The target was steroid delta-isomerase from the Bacteroidota/Chlorobiota group.

Target sequence: MKKLFLLCSMLGSFSLLAQKNSPTDLAQQQLKAYNQRNIEAFLEPYSDSVKVYEFPNKLMYKGKETMRKSYAEMFKSFPELNCTLKSRVVVGNTVIDEEKVFIKKGTPLIHAVAIYKIALGKIQEVYFISEK

Starting minibinder sequence: QSEEASRRFAEARERFKEELKNLPPAFRRLARMVLRAAESVEDAEVPEETLEALIELMEKMIEEAEKEEQ

Structure prediction before any mutation:
Amino acid sequence: MKKLFLLCSMLGSFSLLAQKNSPTDLAQQQLKAYNQRNIEAFLEPYSDSVKVYEFPNKLMYKGKETMRKSYAEMFKSFPELNCTLKSRVVVGNTVIDEEKVFIKKGTPLIHAVAIYKIALGKIQEVYFISEK
Amino acid sequence: QSEEASRRFAEARERFKEELKNLPPAFRRLARMVLRAAESVEDAEVPEETLEALIELMEKMIEEAEKEEQ
């Protein structure tokens, strides 16, 4: 039996395993986990060195561990927190989500935008749009 | 909306705006979103119940952020 034939088969399998979720899939995974308030599932699509900005270029924080602390406490403090996706635009490796956020009964839904930039199979940058 | 409710709301919003700078990173994004909503309500006619709910939300966010810092 020729060993070269087996090696090609293994390389093909490795390439398939290296293929991961699309930019849309990553954005959707973190949104779904947000609505479940599942902190580890929420973090999975993010790079360890993720950078989070206030649009256009004001750095808010960086690193998945800072993100873990921020969202874990938020999920614990607001057990009814829910983000509804209103629209999504995808251009290459950029995903733009228009969101309506529910926090507390009796308050208005909050209108927000998040911009995700994906590279190396992970979300590398987030830009939140806020008004002055 | 009553004059008293509107006054209490304006005071709560201004306190929240001042405290937002001192909130830990865990709450800053959400707090900005809440402040934005509170500011947009000021130009609209809303029920007194909505003003009261927003006051309570802003106060809860400050309280919870202070607990986490400790």
């Amino acid at each position: 039996m020729k060993k070269l034939f087996l090696l090609c088969s293994m390389l093909g399998s490795f390439s398939l395993l290296a293929q991961k979720n699309s930019p849309t899939d990553l954005a959707q995974q973190q949104l779904k986990a947000y609505n479940q308030r599942n902190i580890e599932a929420f973090l999975e699509p993010y790079s360890d060195s993720v950078k989070v900005y206030e649009f256009p270029n004001k750095l808010m924080y960086k690193g998945k561990e800072t993100m873990r602390k921020s969202y874990a406490e938020m999920f614990k403090s607001f057990p009814e927190l829910n983000c509804t996706l209103k629209s999504r635009v995808v251009v290459g490796n950029t995903v733009i989500d228009e969101e309506k956020v529910f926090i507390k009964k009796g308050t208005p839904l909050i209108h927000a935008v998040a911009i995700y930039k994906i590279a190396l199979g992970k979300i590398q940058e987030v830009y939140f749009i806020s008004e002055k | 909306q009553s004059e008293e409710a509107s006054r209490r709301f304006a005071e709560a919003r201004e306190r929240f705006k001042e405290e937002l700078k001192n909130l830990p990173p865990a709450f800053r994004r959400l707090a900005r979103m809440v402040l934005r909503a509170a500011e947009s309500v000021e130009d609209a006619e809303v029920p007194e119940e909505t003003l009261e709910a927003l006051i309570e939300l802003m106060e809860k966010m400050i309280e919870e952020a202070e607990k986490e810092e400790q």

All structures and effects on binding described here were predicted by computation, and none was measured.

## Round 1

R36Y replaced binder Arg36, which lay against target Glu131, and E68R replaced Glu68, which sat beside the similarly charged target Glu73. The variant scored far above the starting design and became the parent sequence. Tyr36 contacted target Glu131 and Lys132, while Arg68 formed a salt bridge with target Glu73. Turning repulsion into attraction probably helped, although neither change was tested alone.

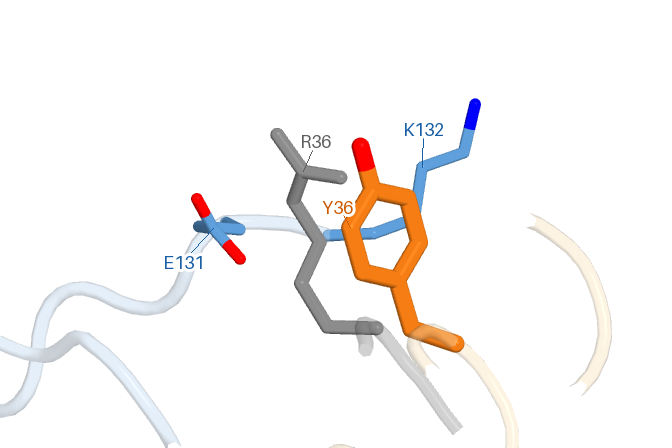
R36Y is shown with the old side chain in gray, the new one in orange, and target Glu131 and Lys132 in blue. Throughout, dashed lines are the polar contacts of just the one model drawn; the text counts only contacts that most of the models share.

## Round 2

In binder helix 2, F27I altered a ring that touched target Glu73, Met74, Ser77 and Phe78, and R29Y altered an arginine resting on target Met60 and Phe128. The pair was predicted to be severely damaging. Tyr29 kept both neighbours, but Ile27 no longer reached target Ser77 or Phe78, suggesting that a smaller, branched side chain covered this patch poorly.

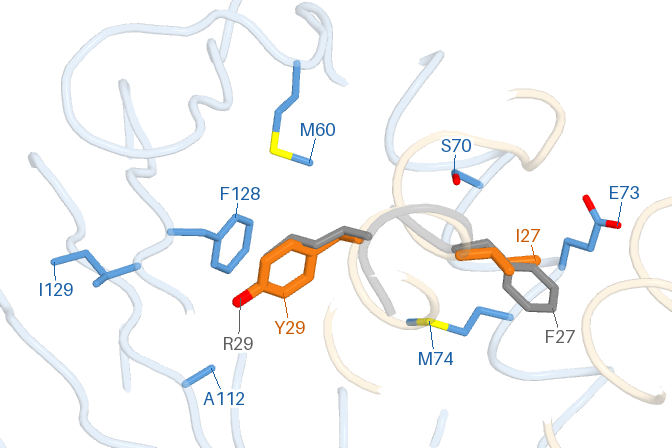
R29Y and F27I are shown with target Met60, Glu73, Met74 and Phe128.

## Round 3

P24Y replaced a binder loop proline next to target Ser70, while R29V shortened the side chain on target Met60 and Phe128. This combination scored far below the parent sequence. The binder could not be placed reliably on the target, so contacts offered no explanation.

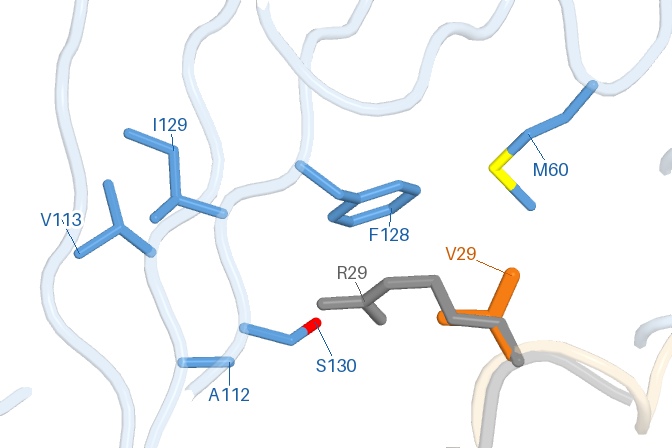
R29V is overlaid on the earlier design's pose, near target Met60, Ala112 and Phe128.

## Round 4

Binder Met33 lay against target Ile110 and Ser130, and binder Tyr36 against target Glu131 and Lys132. Introducing M33Q and Y36N was predicted to be highly damaging. Gln33 retained only target Ile110, and Asn36 merely grazed target Lys132. A polar amide may have been a poor substitute for methionine beside the hydrophobic isoleucine.

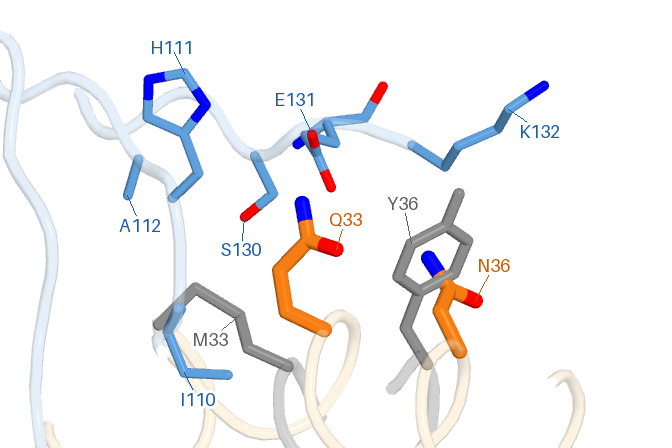
M33Q and Y36N appear with target Ile110, Ser130, Glu131 and Lys132.

## Round 5

P24N changed the proline beside target Ser70, and L57H changed a helix 3 leucine that contacted target Phe78, Ile103 and Thr107. The result scored far below the parent sequence. The binder adopted a different pose, with His57 against target Ile96 and Val113 and no consistent partner for Asn24. The more polar histidine may have removed a hydrophobic anchor for the original arrangement.

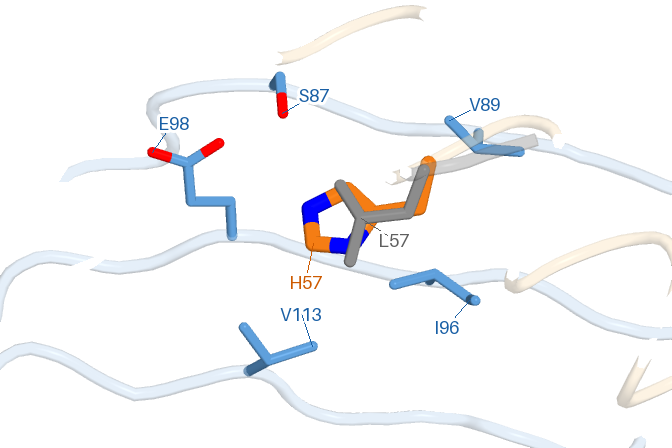
L57H is shown near target Ile96 and Val113, with the old binder overlaid on the new pose.

## Round 6

Two binder arginines were replaced: R29E at the contact with target Met60 and Phe128, and R32K at a salt bridge to target Glu54. Together they were predicted to be strongly damaging. Lys32 preserved the bridge but lay near target Lys58, while Glu29 kept its packing but approached target Glu54. Repulsion within these like-charged pairs was a plausible cause.

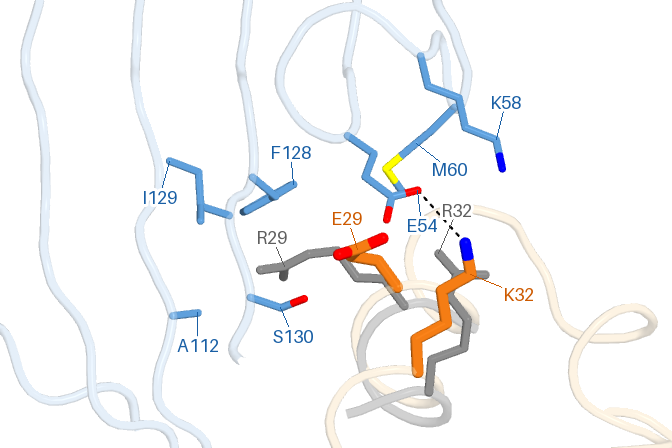
R29E and R32K are drawn with target Glu54, Lys58, Met60 and Phe128.

## Round 7

F27W enlarged the ring lying on target Glu73, Met74, Ser77 and Phe78, and A37I enlarged an alanine that just reached target Pro108 and Ile110. The variant scored far below the parent sequence. No dependable binding pose emerged, leaving crowding by either larger residue as a conjecture.

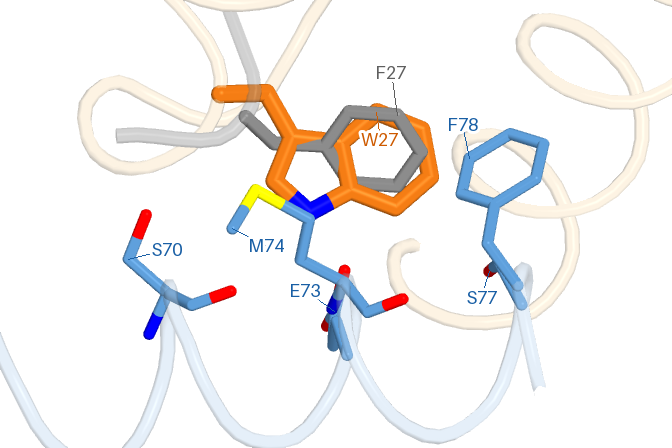
F27W is superimposed on the earlier design's pose, beside target Glu73, Met74, Ser77 and Phe78.

## Round 8

M33A trimmed the methionine touching target Ile110 and Ser130, while K60R exchanged the lysine on target Ser77 and Phe78. These changes were predicted to be very damaging. The binder's position became uncertain. Loss of methionine packing would agree with round 4, but the bulkier arginine could also have contributed.

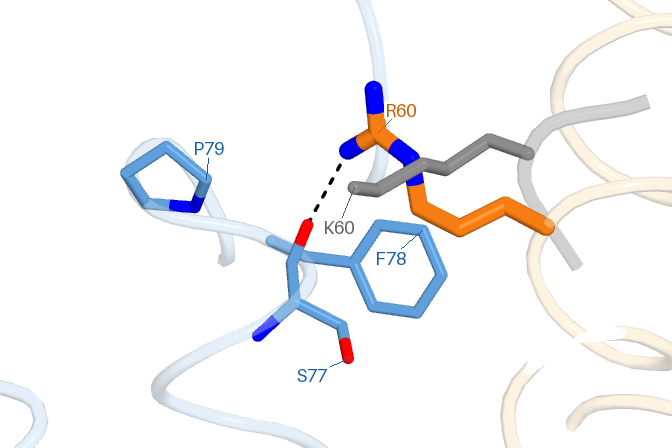
K60R is shown with target Ser77, Phe78 and Pro79.

## Round 9

R29V, at the contact with target Met60 and Phe128, was now paired with A53Q, at an alanine touching target Gly106. The design scored below the parent sequence. Val29 kept both neighbours, and Gln53 added a hydrogen bond to target Lys104. Valine's low helix propensity, or a new approach of binder Arg32 to the like-charged target Lys58, may have offset this, but the contacts gave no clear answer.

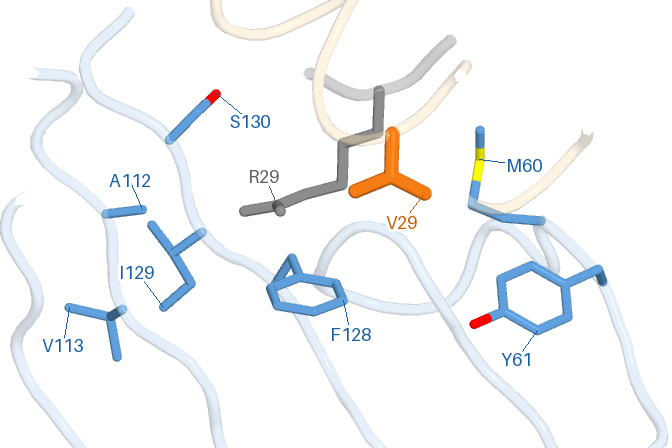
R29V appears with target Met60, Tyr61, Ala112 and Phe128.

## Round 10

Y36H replaced the tyrosine on target Glu131 and Lys132, and L57E replaced the leucine on target Phe78, Ile103 and Thr107. The combination was predicted to be damaging. The pose shifted, leaving His36 with only glancing contacts. Glu57 touched target Phe78 and hydrogen-bonded to target Ser77, but lay near target Glu73. A carboxylate probably suited the leucine's largely hydrophobic site poorly.

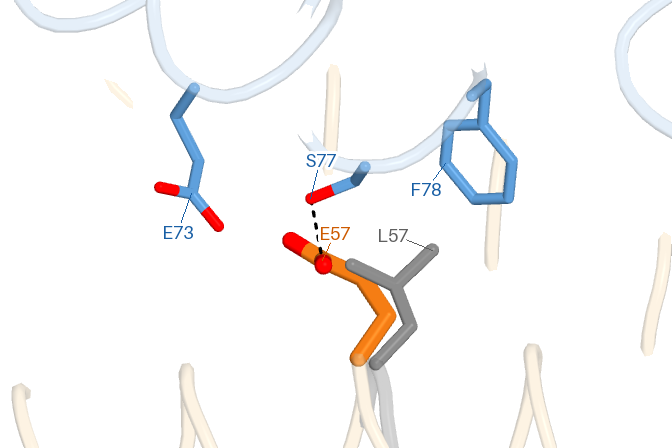
L57E is shown with target Glu73, Ser77 and Phe78, with the old binder overlaid on the new pose.

## Round 11

Binder Pro24 rested on target Ser70, and binder Glu64 on target Ser77. With P24S and E64I, the design scored above the parent sequence, and both changes were carried forward. Ser24 hydrogen-bonded to target Ser70 and Glu73, whereas Ile64 only brushed target Glu73 and Ser77. Binder Lys60 also gained a hydrogen bond to the backbone of target Ser77. The new bonds and the removal of negative charge near target Glu73 may both have helped.

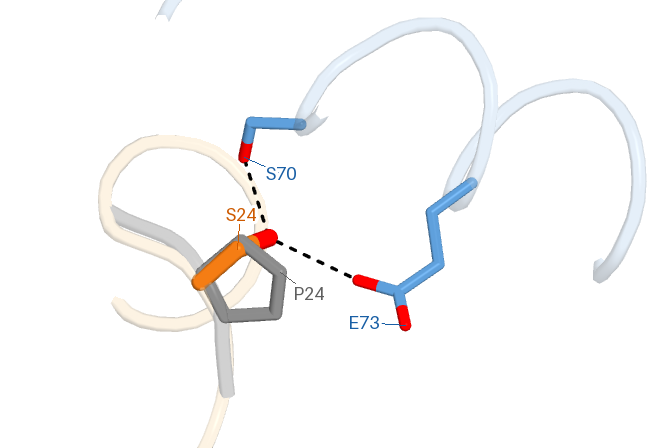
P24S is drawn beside target Ser70 and Glu73.

## Round 12

A53D introduced a charge at the alanine touching target Gly106, and E56D shortened the glutamate that formed a salt bridge with target Lys104. The variant scored far below the updated parent sequence. Its placement was too uncertain to assign contacts. Aspartate's short reach and weak helix preference were possible liabilities in binder helix 3.

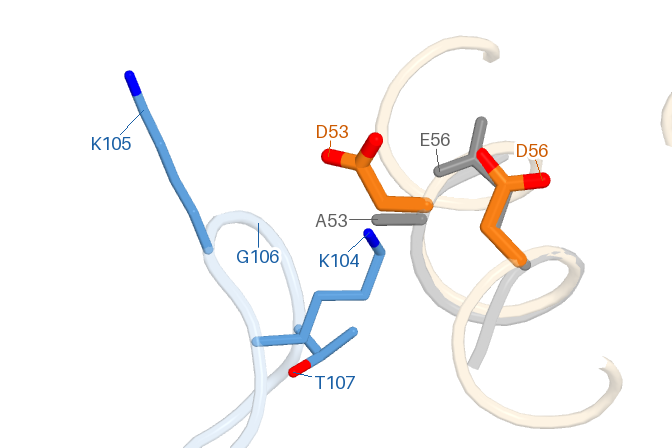
A53D and E56D are overlaid on the earlier design's pose, near target Lys104, Lys105, Gly106 and Thr107.

## Round 13

A37S changed the alanine at the edge of target Pro108 and Ile110, and L54K changed a leucine lying on target Thr107 and Pro108. The pair was predicted to be severely damaging. Ser37 remained peripheral, Lys54 lost target Thr107, and binder Glu56 stopped packing against target Lys104. This lysine-containing target loop may have preferred a hydrophobic neighbour to another positive charge.

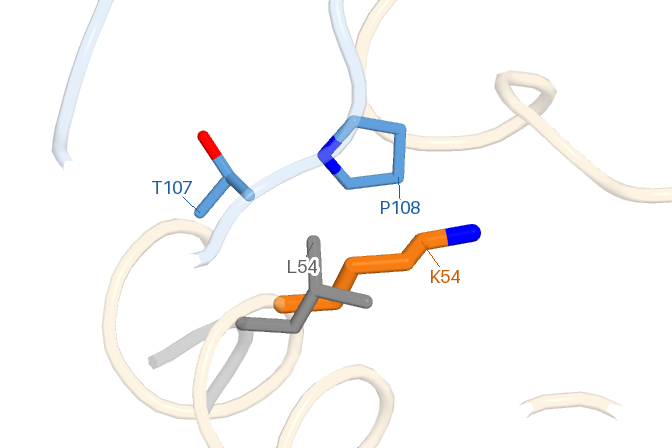
L54K is shown with target Thr107 and Pro108.

## Round 14

R32K altered the arginine paired with target Glu54, while V34M lengthened a valine that scarcely reached target Ile103 and Ile110. The design scored far below the parent sequence. The modelled complex was unreliable, so the effect could not be traced to either side chain.

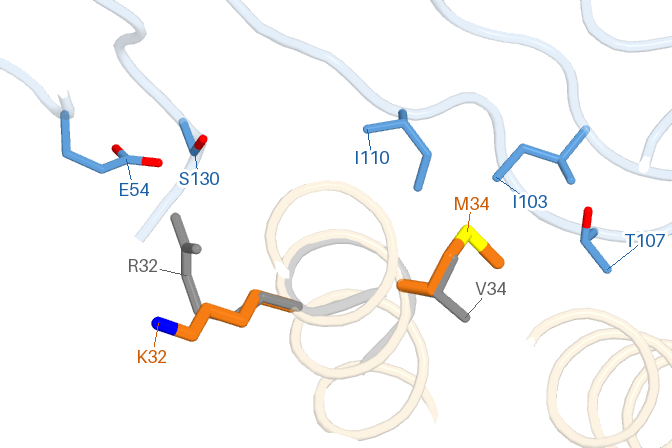
V34M and R32K are superimposed on the earlier design's pose, with target Glu54, Ile103 and Ile110.

## Round 15

S24G replaced the serine hydrogen-bonded to target Ser70 and Glu73, and F27I replaced the ring on target Glu73, Met74, Ser77 and Phe78. The changes were predicted to be highly damaging. No well-defined pose was obtained. Losing both the hydroxyl and the aromatic surface may have loosened the modelled hold on this target helix.

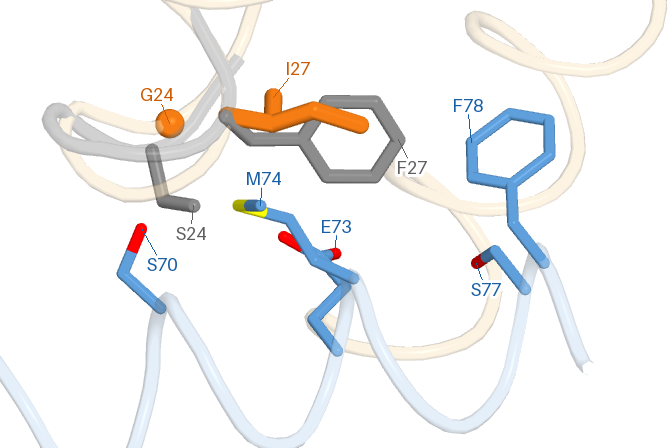
F27I and S24G are overlaid on the earlier design's pose, beside target Ser70, Glu73, Met74 and Phe78.

## Round 16

L57F enlarged the leucine on target Phe78, Ile103 and Thr107. K60A removed the lysine that touched target Phe78 and hydrogen-bonded to the backbone of target Ser77. The variant scored far below the parent sequence. Phe57 kept the leucine's neighbours and added target Lys104, but binder Glu56 lost its packing there, and Ala60 made no lasting contact. The missing lysine, crowding by the ring, or both could have been responsible.

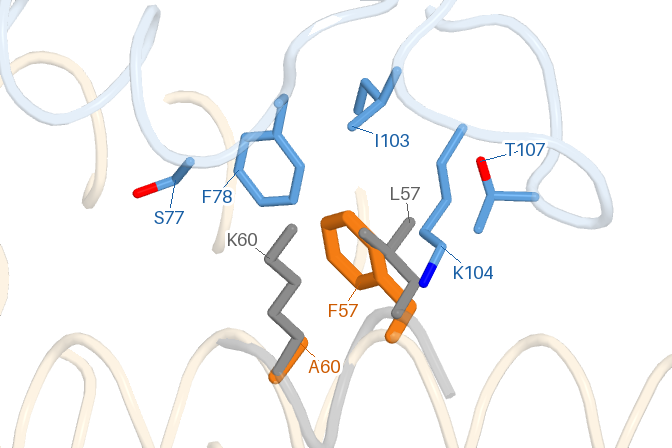
L57F and K60A appear with target Ser77, Phe78, Ile103, Lys104 and Thr107.

## Round 17

S24Q lengthened the side chain bonded to target Ser70 and Glu73, while F27L replaced the ring spanning target Glu73, Met74, Ser77 and Phe78. This pairing was predicted to be strongly damaging. The binder had no reliable placement. Keeping one position polar and the other hydrophobic was apparently insufficient, suggesting that size and shape also mattered.

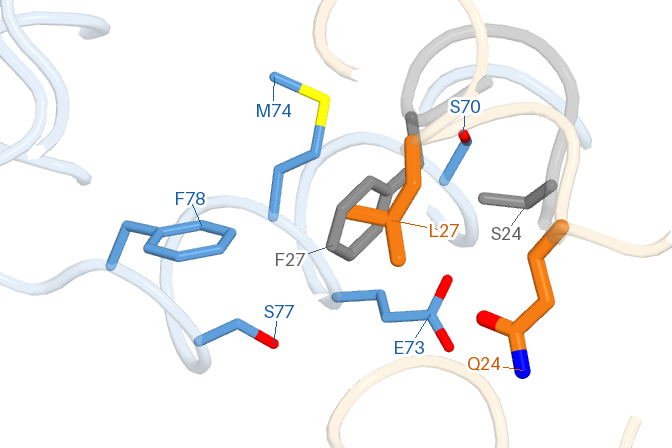
F27L and S24Q are superimposed on the earlier design's pose, near target Ser70, Glu73, Met74 and Phe78.

## Round 18

Y36N replaced the tyrosine against target Glu131 and Lys132, and R68H replaced the arginine salt-bridged to target Glu73. The changes were predicted to be tolerated, scoring about level with the parent sequence, which was retained. Asn36 touched target Lys132 and hydrogen-bonded to the backbone of target Glu131, while His68 hydrogen-bonded to target Glu73. These bonds may have compensated for the lost interactions. The result also pointed to M33Q as the likelier liability in round 4, although the backgrounds differed.

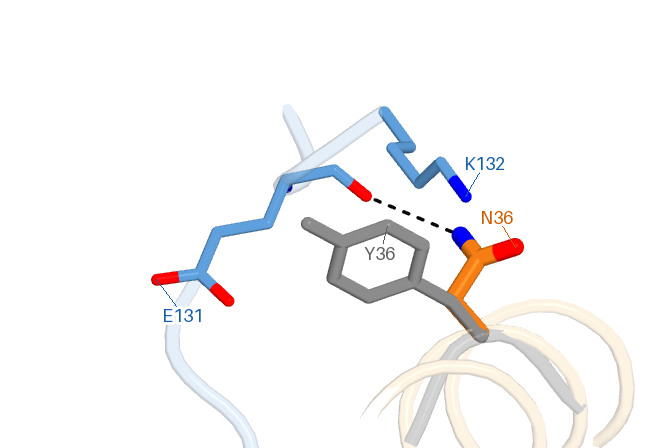
Y36N is drawn with target Glu131 and Lys132.

## Round 19

R29M exchanged the arginine on target Met60 and Phe128, and A53N exchanged the alanine on target Gly106. The pair was predicted to be advantageous and was adopted. Met29 kept both neighbours and added target Val52, Asn53 stayed on target Gly106, and binder Met33 gained target Ala112. A flexible, uncharged methionine probably suited this hydrophobic strand surface, although its effect was not isolated. Binder Arg32 again approached target Lys58, so that proximity alone was unlikely to explain round 9.

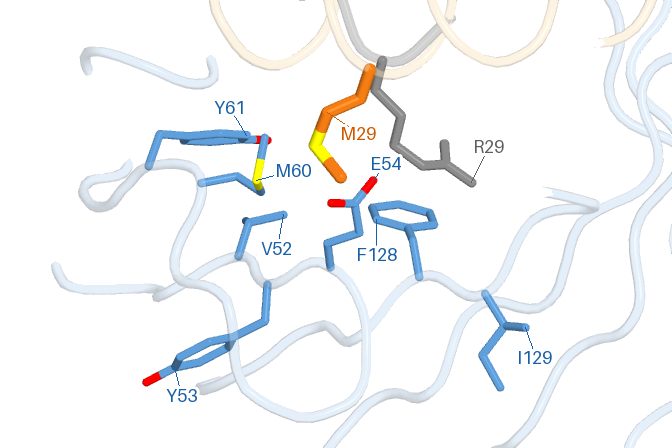
R29M is shown with target Val52, Met60 and Phe128.

## Final design

The round 19 variant was the best overall. It carried P24S, R29M, R36Y, A53N, E64I and E68R, scored far above the starting design, and had a confidently predicted interface.

Final sequence: QSEEASRRFAEARERFKEELKNLSPAFRMLARMVLYAAESVEDAEVPEETLENLIELMEKMIEIAEKREQ

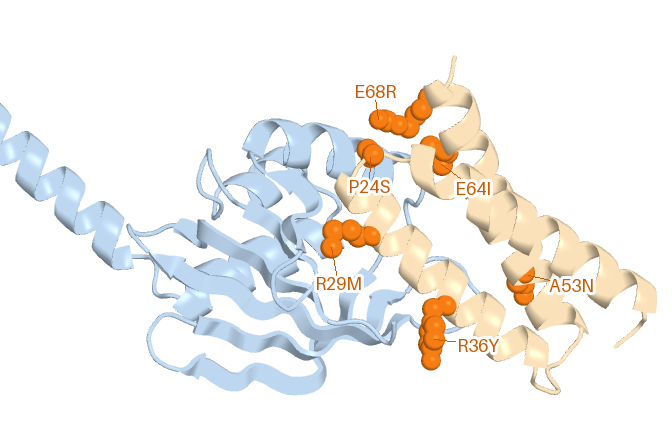
The final complex is shown with the target in pale blue, the binder in pale orange, and side chains that differ from the start as orange spheres.

Because changes came in pairs, preferences at single positions remained inferences. The predictions favored a hydrophobic centre, with binder Phe27, Leu30, Leu57 and Met61 covering target Met74, Phe78 and Ile103. They also favored binder Met29 on target Val52, Met60 and Phe128, binder Met33 on target Ile110 and Ala112, and binder Leu54 on target Thr107 and Pro108.

Around this centre, the predictions favored matched polar groups: a small hydrogen-bonding serine at binder position 24 for target Ser70 and Glu73, binder Arg32 for target Glu54, binder Glu56 for target Lys104, and binder Lys60 for the backbone of target Ser77. Binder position 68 suited a positive or hydrogen-bonding partner for target Glu73, and position 36 accepted tyrosine or, alongside binder His68, asparagine.

Designs fared worse in the predictions when they placed acidic side chains near target Glu54 or Glu73, replaced binder Phe27 with a larger ring or an aliphatic group, shortened binder Met33, introduced aspartates at binder positions 53 and 56, or put polar or charged residues at binder positions 33, 54 or 57.